Editing a minibinder against a DUF4286 domain-containing protein

The binder covers an exposed strand edge and the adjoining sheet face of its target, a DUF4286 domain-containing protein from Bacteroidia. The edge offers backbone hydrogen bonds, while the face carries aromatic and aliphatic side chains bordered by arginines. All structures and effects on binding described here are computed predictions, not measurements.

Target sequence: MISTVLIFNTSFYIDHADVEAWGRWTAERLLPEVEKAVGAVKVELFEVVSAESEESRVFSVQWRCDEEQLARVDDVLAELLEECITVIGVSATHFSSIMRRI

Starting minibinder, 93 residues: MRYEIELTAHIPVRIEVDADELERLLQRLFRREAESLRVRQEPNGILVITMRYRAPDARDDDEVFALGHRLFERIARDVRAFVAELARRRGLN

The predicted pose of the binder on its target:
């Protein structure tokens, strides 16, 4: 049996005017709430400089986890993304991806 | 190094679209990249596009992420073009 590491990425396309609010939300809500839900997992935050993003800045938040942790991350992320849009007013186009090395 | 990727794009749109029509269009446009591609529209109007693909030429995780961003940007561009044309046909501004 080969152990599989999953990488869960969520990439956010953030208007320049919203970057500060998005940064505060990420630090104060997104990262802490995911940690509460799944415990200590490896998380990395990147700004994606190679993306075509004249209108916006692009940030990638990446969690490395197993399938059980991923399910919990996915649940809490759905709620937090709705919060980001509806409560703090940062309207962000985003995508998520699940990556598995074979 | 071989990867399996499932990408889920969330694209807000202002009008109801025929998800099956958009799905067939995107399946054609991404036939070389996608092992599967599905489209649905949630009741709140958000289009959700799920695509599974591989990254056989990627040398590391960073190259896989870069590919994902390029694919997402193509998807978003094609969806916006589809929605704009649909709005025009319906007489919406």
């Amino acid at each position: 049996m080969i152990s599989t590491v999953l990488i869960f990425n969520t990439s956010f396309y953030i208007d320049h005017a919203d970057v500060e609010a998005w940064g505060r939300w990420t630090a104060e809500r997104l990262l802490p709430e995911v940690e509460k839900a799944v415990g200590a997992v490896k998380v990395e935050l990147f700004e994606v400089v190679s993306a075509e993003s004249e209108e916006s800045r692009v940030f990638s938040v990446q969690w490395r986890c197993d399938e059980e942790q991923l399910a919990r991350v996915d649940d809490v992320l759905a709620e937090l993304l709705e919060e980001c849009i509806t409560v703090i007013g940062v309207s962000a186009t985003h995508f998520s991806s699940i990556m598995r090395r074979i | 190094m071989r990867y399996e990727i499932e990408l889920t794009a969330h694209i807000p749109v202002r009008i109801e679209v025929d998800a099956d029509e958009l799905e067939r269009l995107l399946q054609r446009l991404f036939r070389r990249e996608a092992e599967s591609l599905r489209v649905r529209q949630e009741p709140n109007g958000i289009l959700v596009i799920t695509m599974r693909y591989r990254a056989p030429d990627a040398r590391d995780d960073d190259e896989v992420f870069a590919l994902g961003h390029r694919l997402f940007e193509r998807i978003a561009r094609d969806v916006r073009a589809f929605v704009a044309e649909l709005a025009r046909r319906r007489g919406l501004n």

At the start, the binder's first strand and its flanking loops pair with the target from His94 to Ile102, and its second helix lies across the sheet face. Each mutant is made from the best design so far, called the working design, and compared with it. All edits are to the binder.

1. Evaluate Phe72→His, in the second helix: is the predicted binder better, worse or equivalent? Result: Far worse. Phe72 rests against target Tyr13, Thr93, His94 and Phe95, and the mutant cannot be placed reliably on the target. The smaller, more polar histidine ring probably suits this largely aromatic patch poorly.

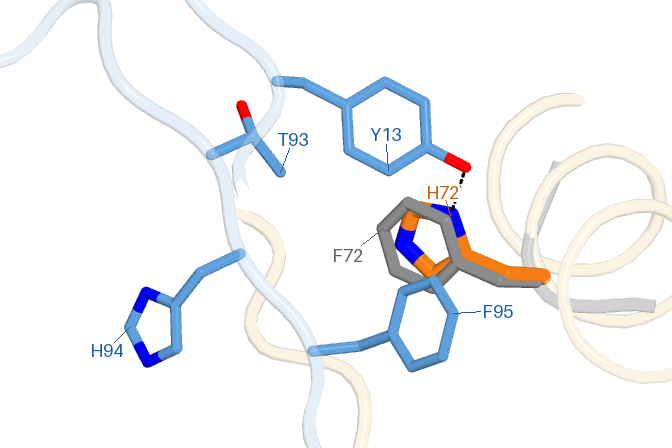
Phe72→His is shown with the old side chain gray, the new one orange, and target Tyr13, Thr93, His94 and Phe95 blue. In every panel, a dashed line is a polar contact in that particular model; the text counts only contacts that most of the models share.

2. Does Leu7→Met, in the first strand, weaken or strengthen predicted binding? Result: It strengthens it. Both side chains lie against target Phe95, so no new partner explains the gain. Unbranched, flexible methionine may fit the ring more comfortably. Met7 joins the working design.

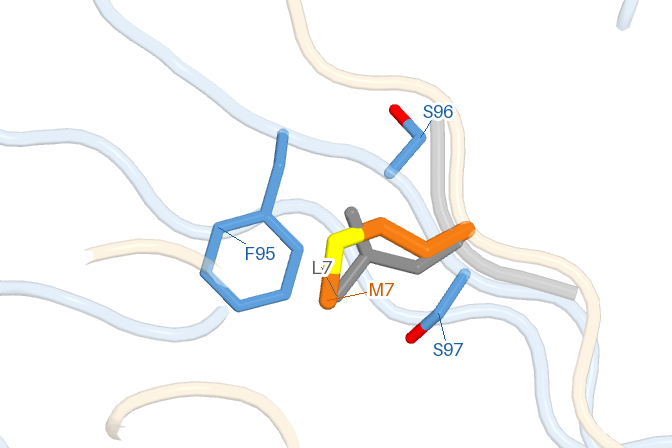
Leu7→Met is shown with target Phe95, Ser96 and Ser97.

3. What are Ala9→Pro, at the end of the first strand, and Phe72→His likely to do to binding? Result: Likely diminish it greatly. Pro9 presses on target Phe95, which alanine only grazed, and Met7 reaches target Ser97. However, His72 keeps target Tyr13 and Phe95 while losing Thr93 and His94, and binder His10 loses a hydrogen bond to target His94. Given mutant 1, His72 is the likelier cause.

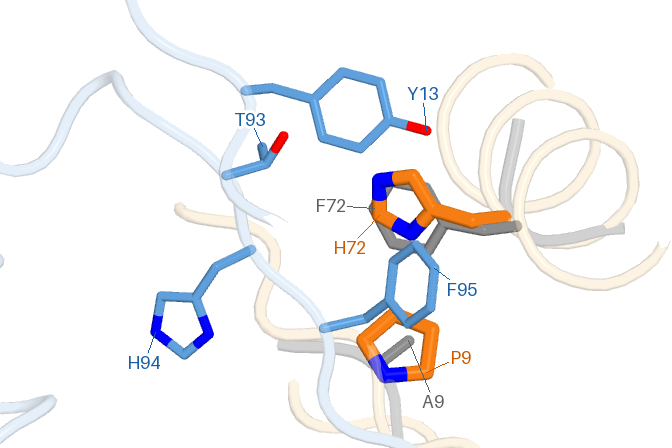
Phe72→His and Ala9→Pro are shown with target Tyr13, Thr93, His94 and Phe95.

4. Would Glu6→His, in the first strand, be a gain or a loss for modelled binding? Result: Neither one. Either residue hydrogen-bonds to target Ile98 through its backbone, which probably explains why the side chain matters little here. The working design keeps Glu6.

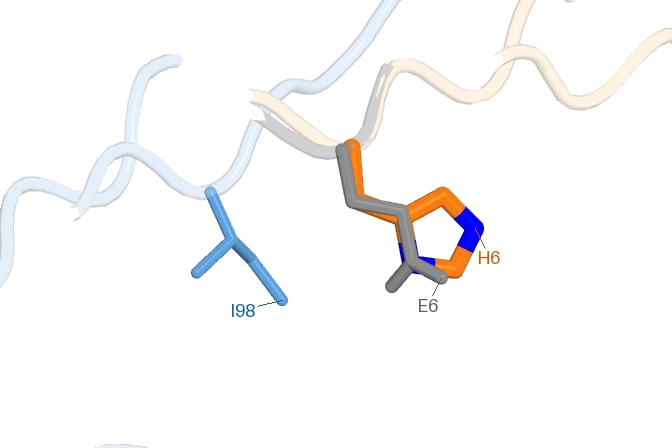
Glu6→His is shown with target Ile98.

5. Would you keep or drop the mutant with Met51→Leu, in the third strand, and Phe72→His? Result: Drop it; predicted binding suffers badly. Position 51 has no lasting contact with the target in either form. His72 gains a hydrogen bond to target Tyr13, but this apparently cannot replace phenylalanine's broader packing, which extends to target Thr93 and His94.

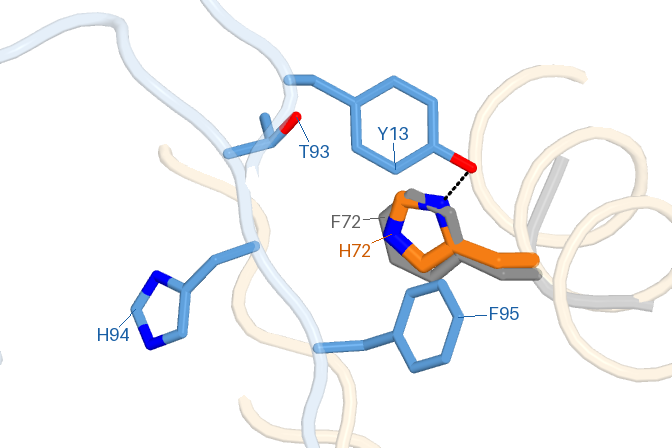
Phe72→His is shown with target Tyr13, Thr93, His94 and Phe95.

6. Does Glu6→Asp with the loop edit Val13→Ser enhance binding? Result: Yes, it is predicted to. Asp6 retains the negative charge on a shorter side chain and keeps the backbone bond to target Ile98, while neither valine nor serine at binder position 13 steadily touches the target. The contacts do not explain the gain, and neither edit can take sole credit. Both enter the working design.

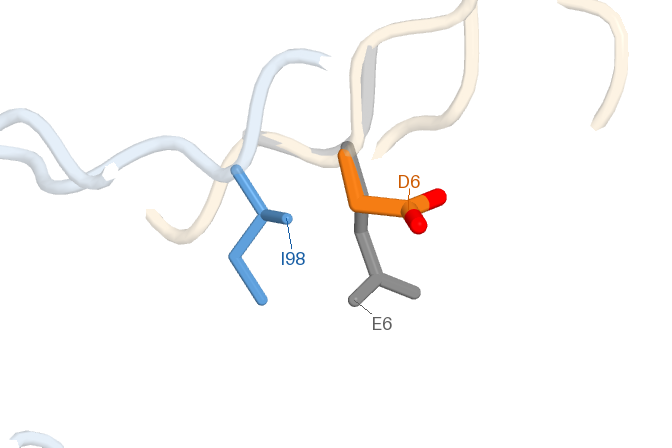
Glu6→Asp is shown with target Ile98.

7. Evaluate Phe72→His alone on this updated design: better binder, worse binder or equivalent? Result: A far worse binder is predicted. His72 touches only target Tyr13 and Phe95. Nearby on the helix, His69 stops packing against target Ser11, and Glu73 loses its hydrogen bond and packing with target Tyr13. Phenylalanine may therefore help seat its neighbours.

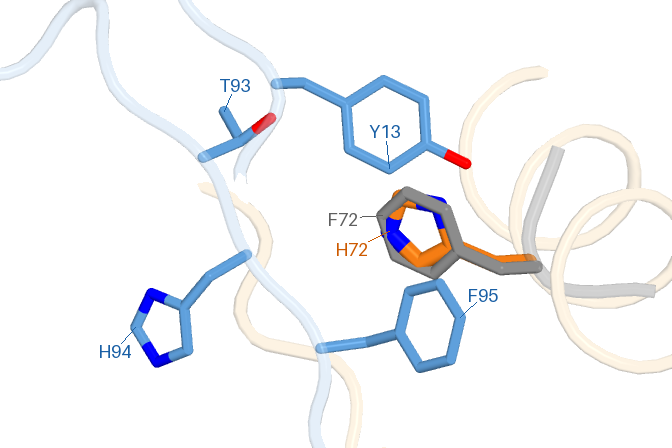
Phe72→His is shown among target Tyr13, Thr93, His94 and Phe95.

8. Does His10→Asp, in the loop after the first strand, weaken or strengthen computed binding? Result: It weakens it. Like histidine, aspartate pairs with the backbone of target His94, makes a further hydrogen bond to it and packs against it. The side chain becomes smaller and negatively charged, but the contacts leave the loss unexplained. His10 stays.

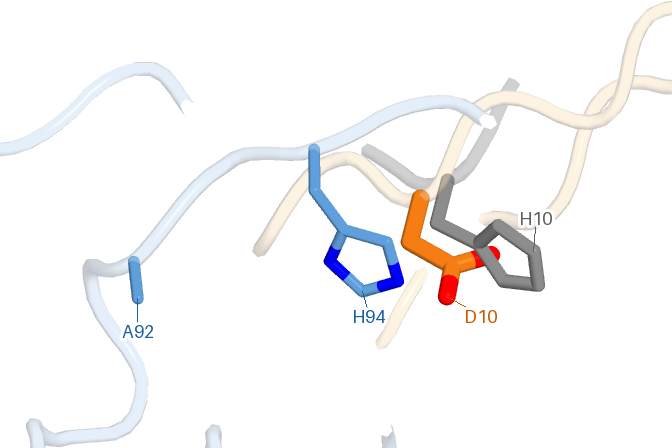
His10→Asp is shown with target Ala92 and His94.

9. What are the loop edit Arg54→Glu and the helix edits Phe72→His and Glu73→Met likely to do to binding? Result: Likely diminish it sharply. Beforehand, Arg54 only brushes target Ile102, Phe72 covers the aromatic patch and Glu73 hydrogen-bonds to target Tyr13. No dependable bound arrangement emerges afterwards. His72 alone could account for the loss, so little is learned about the other edits.

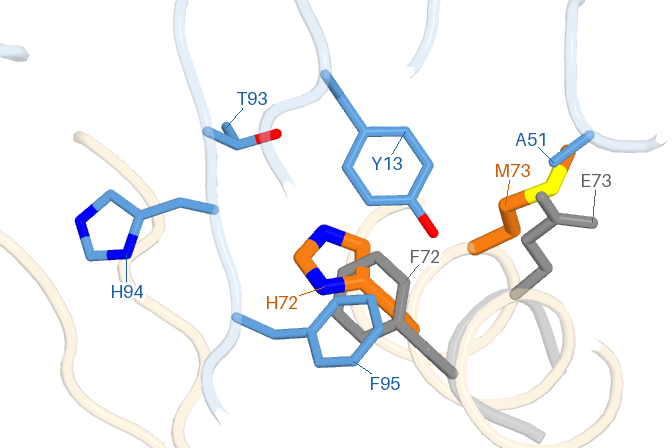
Phe72→His and Glu73→Met are shown with target Tyr13, Ala51, His94 and Phe95.

10. Would Met7→Ile, in the first strand, be a gain or a loss for predicted binding? Result: A large loss. Methionine sits against target Phe95, whereas isoleucine merely skims Phe95, Ser96 and Ser97. A salt bridge gained between binder Glu4 and target Arg100 does not compensate. Isoleucine branches closer to the backbone than leucine and is shorter than methionine, which may keep it from meeting the ring as they do.

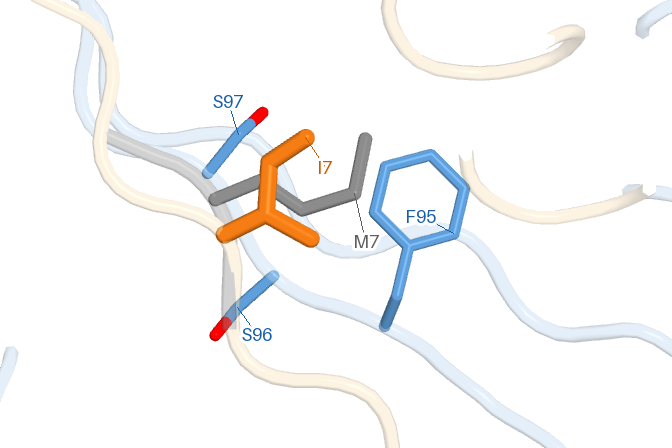
Met7→Ile is shown with target Phe95, Ser96 and Ser97.

11. Would you keep or drop the mutant combining the strand edits Asp6→Ser and Thr8→Gln with Phe72→Trp? Result: Drop it; modelled binding suffers greatly. Asp6 and Thr8 pair with the backbone of target Ile98 and Ser96, but the mutant's placement is uncertain. Tryptophan may be too bulky for phenylalanine's site, and losing strand-favouring threonine may loosen the pairing. These effects cannot be separated.

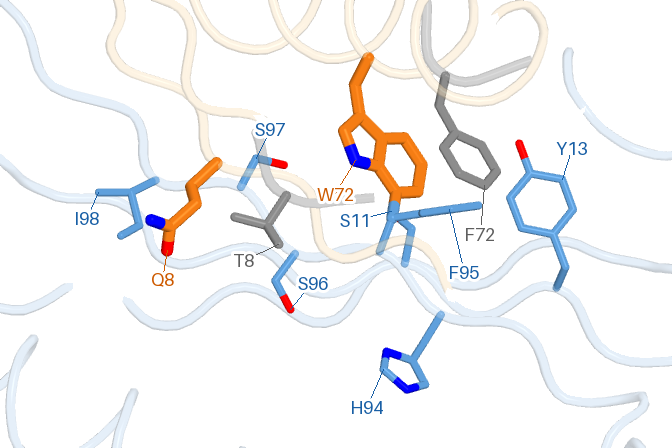
Phe72→Trp and Thr8→Gln are shown with target Tyr13, Phe95, Ser96 and Ile98.

12. Does Tyr3→Asp, early in the first strand, enhance binding? Result: No, it is expected to reduce binding greatly. Tyrosine lies against target Arg101, whereas aspartate finds no stable partner despite its complementary charge. Binder Met1 also leaves target Arg101, and Arg2 loses its backbone bond and packing with target Ile102. The broad ring probably holds this end of the strand in place.

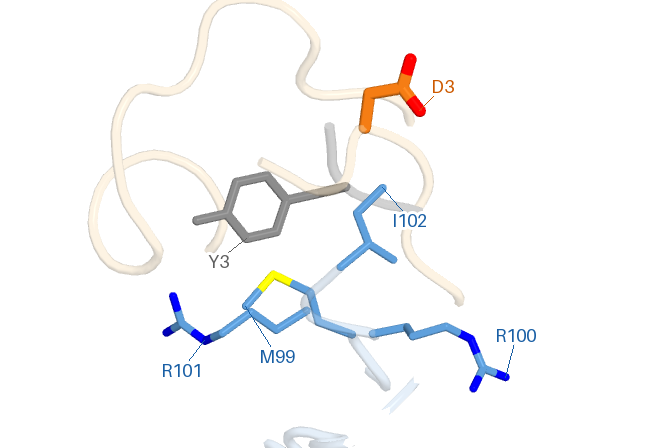
Tyr3→Asp is shown with target Met99, Arg100, Arg101 and Ile102.

13. Evaluate Ala9→Pro with the second-helix edits Asp61→Ser and Phe72→Lys: better binder, worse binder or equivalent? Result: Far worse in the prediction. Asp61 touches target Ile7 and forms a salt bridge with target Arg64, which neutral serine cannot do. Lysine would bring a charge to the aromatic patch. Either could hurt, but the mutant yields no trustworthy complex to inspect.

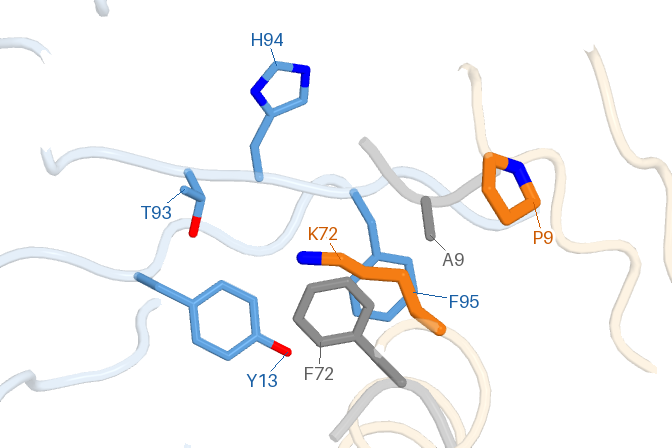
Phe72→Lys and Ala9→Pro are shown with target Tyr13, Thr93, His94 and Phe95.

14. Do Met7→Ile and Phe72→His together weaken or strengthen predicted binding? Result: They weaken it severely. Met7 and Phe72 meet target Phe95 from strand and helix respectively, and without them the binder has no well-defined position. Each edit is harmful alone, and neither rescues the other.

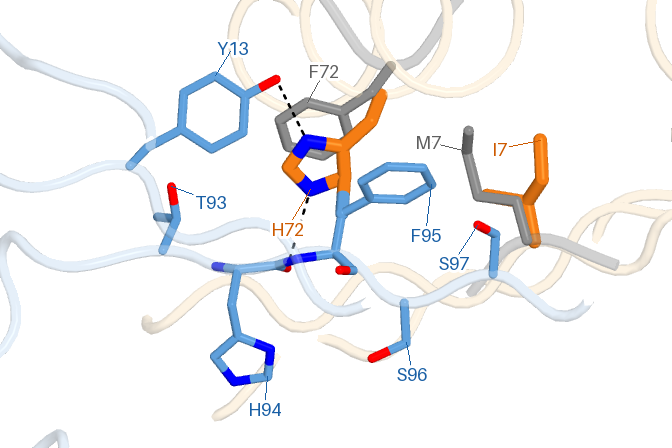
Phe72→His and Met7→Ile are shown with target Tyr13 and Thr93 through Ser97.

15. What are Ile5→Ser, in the first strand, Asp61→Tyr and Phe72→Ser likely to do to binding? Result: Likely diminish it greatly. The serines remove nonpolar surface that met target Met99 and the aromatic patch, while tyrosine removes the charge paired with target Arg64. The mutant does not dock convincingly, and no single edit can be blamed.

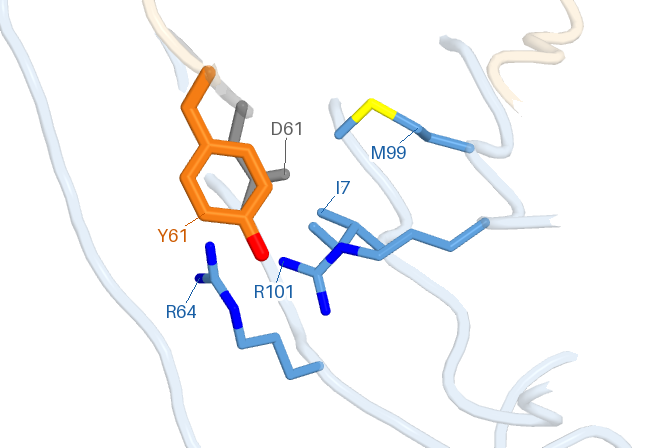
Asp61→Tyr is shown with target Ile7, Arg64, Met99 and Arg101, the mutant overlaid on the earlier design's pose.

16. Would Ala9→Pro, His10→Asp and Glu73→Met together be a gain or a loss for computed binding? Result: A gain. The binder shifts on the target. Pro9 meets target Phe95, and Asp10 gives up backbone pairing with target His94 but keeps a hydrogen bond and packing there. Met73 trades glutamate's contacts with target Tyr13 for target Val48, a suitably nonpolar partner. Binder Glu4 and Asp62 gain salt bridges to target Arg100 and Arg64 respectively, and Arg52 reaches target Ile102. In exchange, binder Val64 leaves target Met99, Phe65 leaves target Asn9, and His69 loses its hydrogen bond to target Ser11. Since Asp10 hurts alone, context evidently matters, and the credit belongs to the combination. All three edits enter the working design.

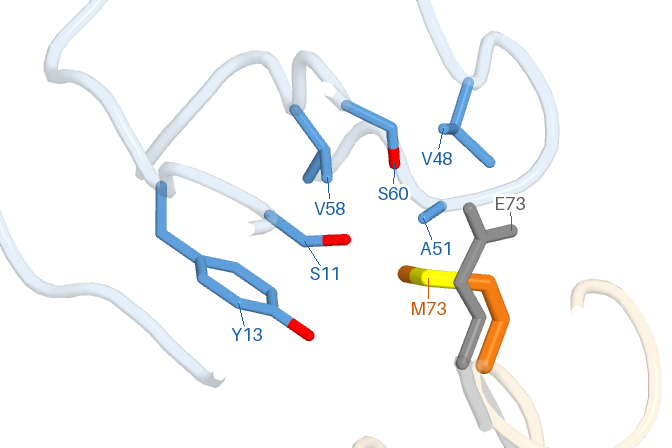
Glu73→Met is shown with target Tyr13, Val48, Ala51 and Val58, the old binder overlaid on the new pose.

17. Would you keep or drop the mutant with Met73→Ser and Ala76→Trp, both in the second helix? Result: Drop it; expected binding suffers heavily. Met73 touches target Val48, and Ala76 sits against target Phe95. Serine may be too short and polar, and tryptophan too large, though the mutant's structure is too uncertain to tell.

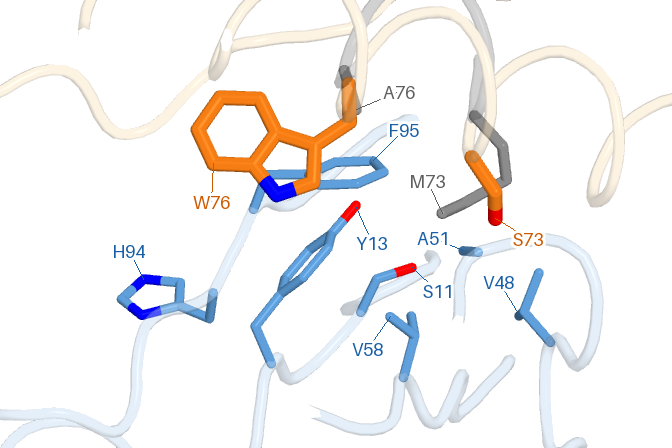
Met73→Ser and Ala76→Trp are shown with target Tyr13, Val48, His94 and Phe95.

18. Does Met1→Gly, at the binder's tip, with Asp6→Glu enhance binding? Result: No, predicted binding is about the same. Gly1 loses methionine's contact with target Arg101. Glu6 keeps the backbone bond to target Ile98 but lacks the salt bridge that Asp6 now makes with target Arg100. Both lost contacts appear dispensable, and the working design is unchanged.

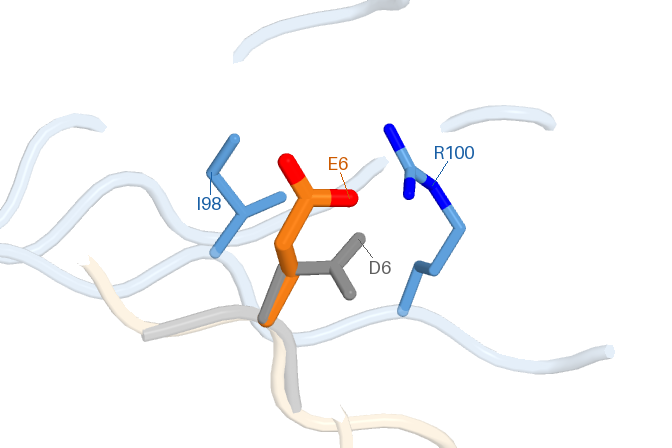
Asp6→Glu is shown with target Ile98 and Arg100.

19. Evaluate Asp61→Ser with Phe72→Met: better binder, worse binder or equivalent? Result: Far worse, as modelled. In the shifted arrangement, Asp61 forms a salt bridge with target Arg101, and Phe72 lies over target Phe95, Ser96 and Ser97. The mutant has no reliable placement. Losing the charge, the flat ring or both could be responsible.

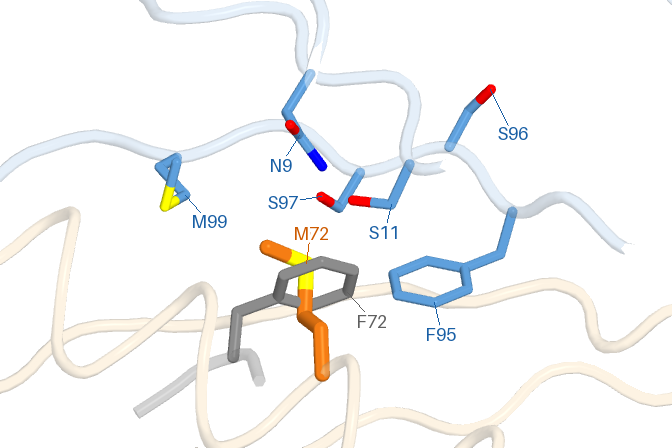
Phe72→Met is shown with target Phe95, Ser96, Ser97 and Met99.

The best design overall is mutant 16, which carries Glu6→Asp, Leu7→Met, Ala9→Pro, His10→Asp, Val13→Ser and Glu73→Met. It is predicted to bind far better than the starting design, and its interface is modelled with confidence.

Final sequence: MRYEIDMTPDIPSRIEVDADELERLLQRLFRREAESLRVRQEPNGILVITMRYRAPDARDDDEVFALGHRLFMRIARDVRAFVAELARRRGLN

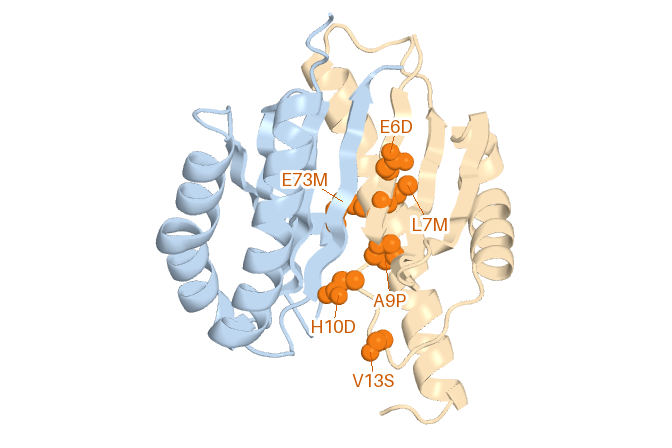
The whole final complex is shown with the target pale blue, the binder pale orange and side chains that differ from the start as orange spheres.

The predictions favour a binder that pairs with the target's strand edge and surrounds target Phe95 with well-fitted nonpolar side chains. Binder positions 2, 4, 6 and 8 supply the backbone pairing, and position 6 tolerates aspartate, glutamate or histidine. The clearest side-chain preferences are phenylalanine at 72, methionine over leucine and especially isoleucine at 7, and tyrosine over aspartate at 3, beside target Arg101.

Binder Pro9, Asp10 and Met73 are favoured as a set, as are Asp6 and Ser13. Other roles rest on modelled contacts rather than isolated edits: binder Ile5 and Phe65 cover target Met99, small Ala76 fits against target Phe95, and acidic Glu4, Asp61 and Asp62 meet the target's arginines.

The predictions argue against histidine at binder position 72, and every other replacement tried there also fares badly, though always alongside other edits. They likewise disfavour Asp10 on its own, isoleucine at 7, and exchanging the ring at 3 for a small acidic side chain, even next to a positive charge.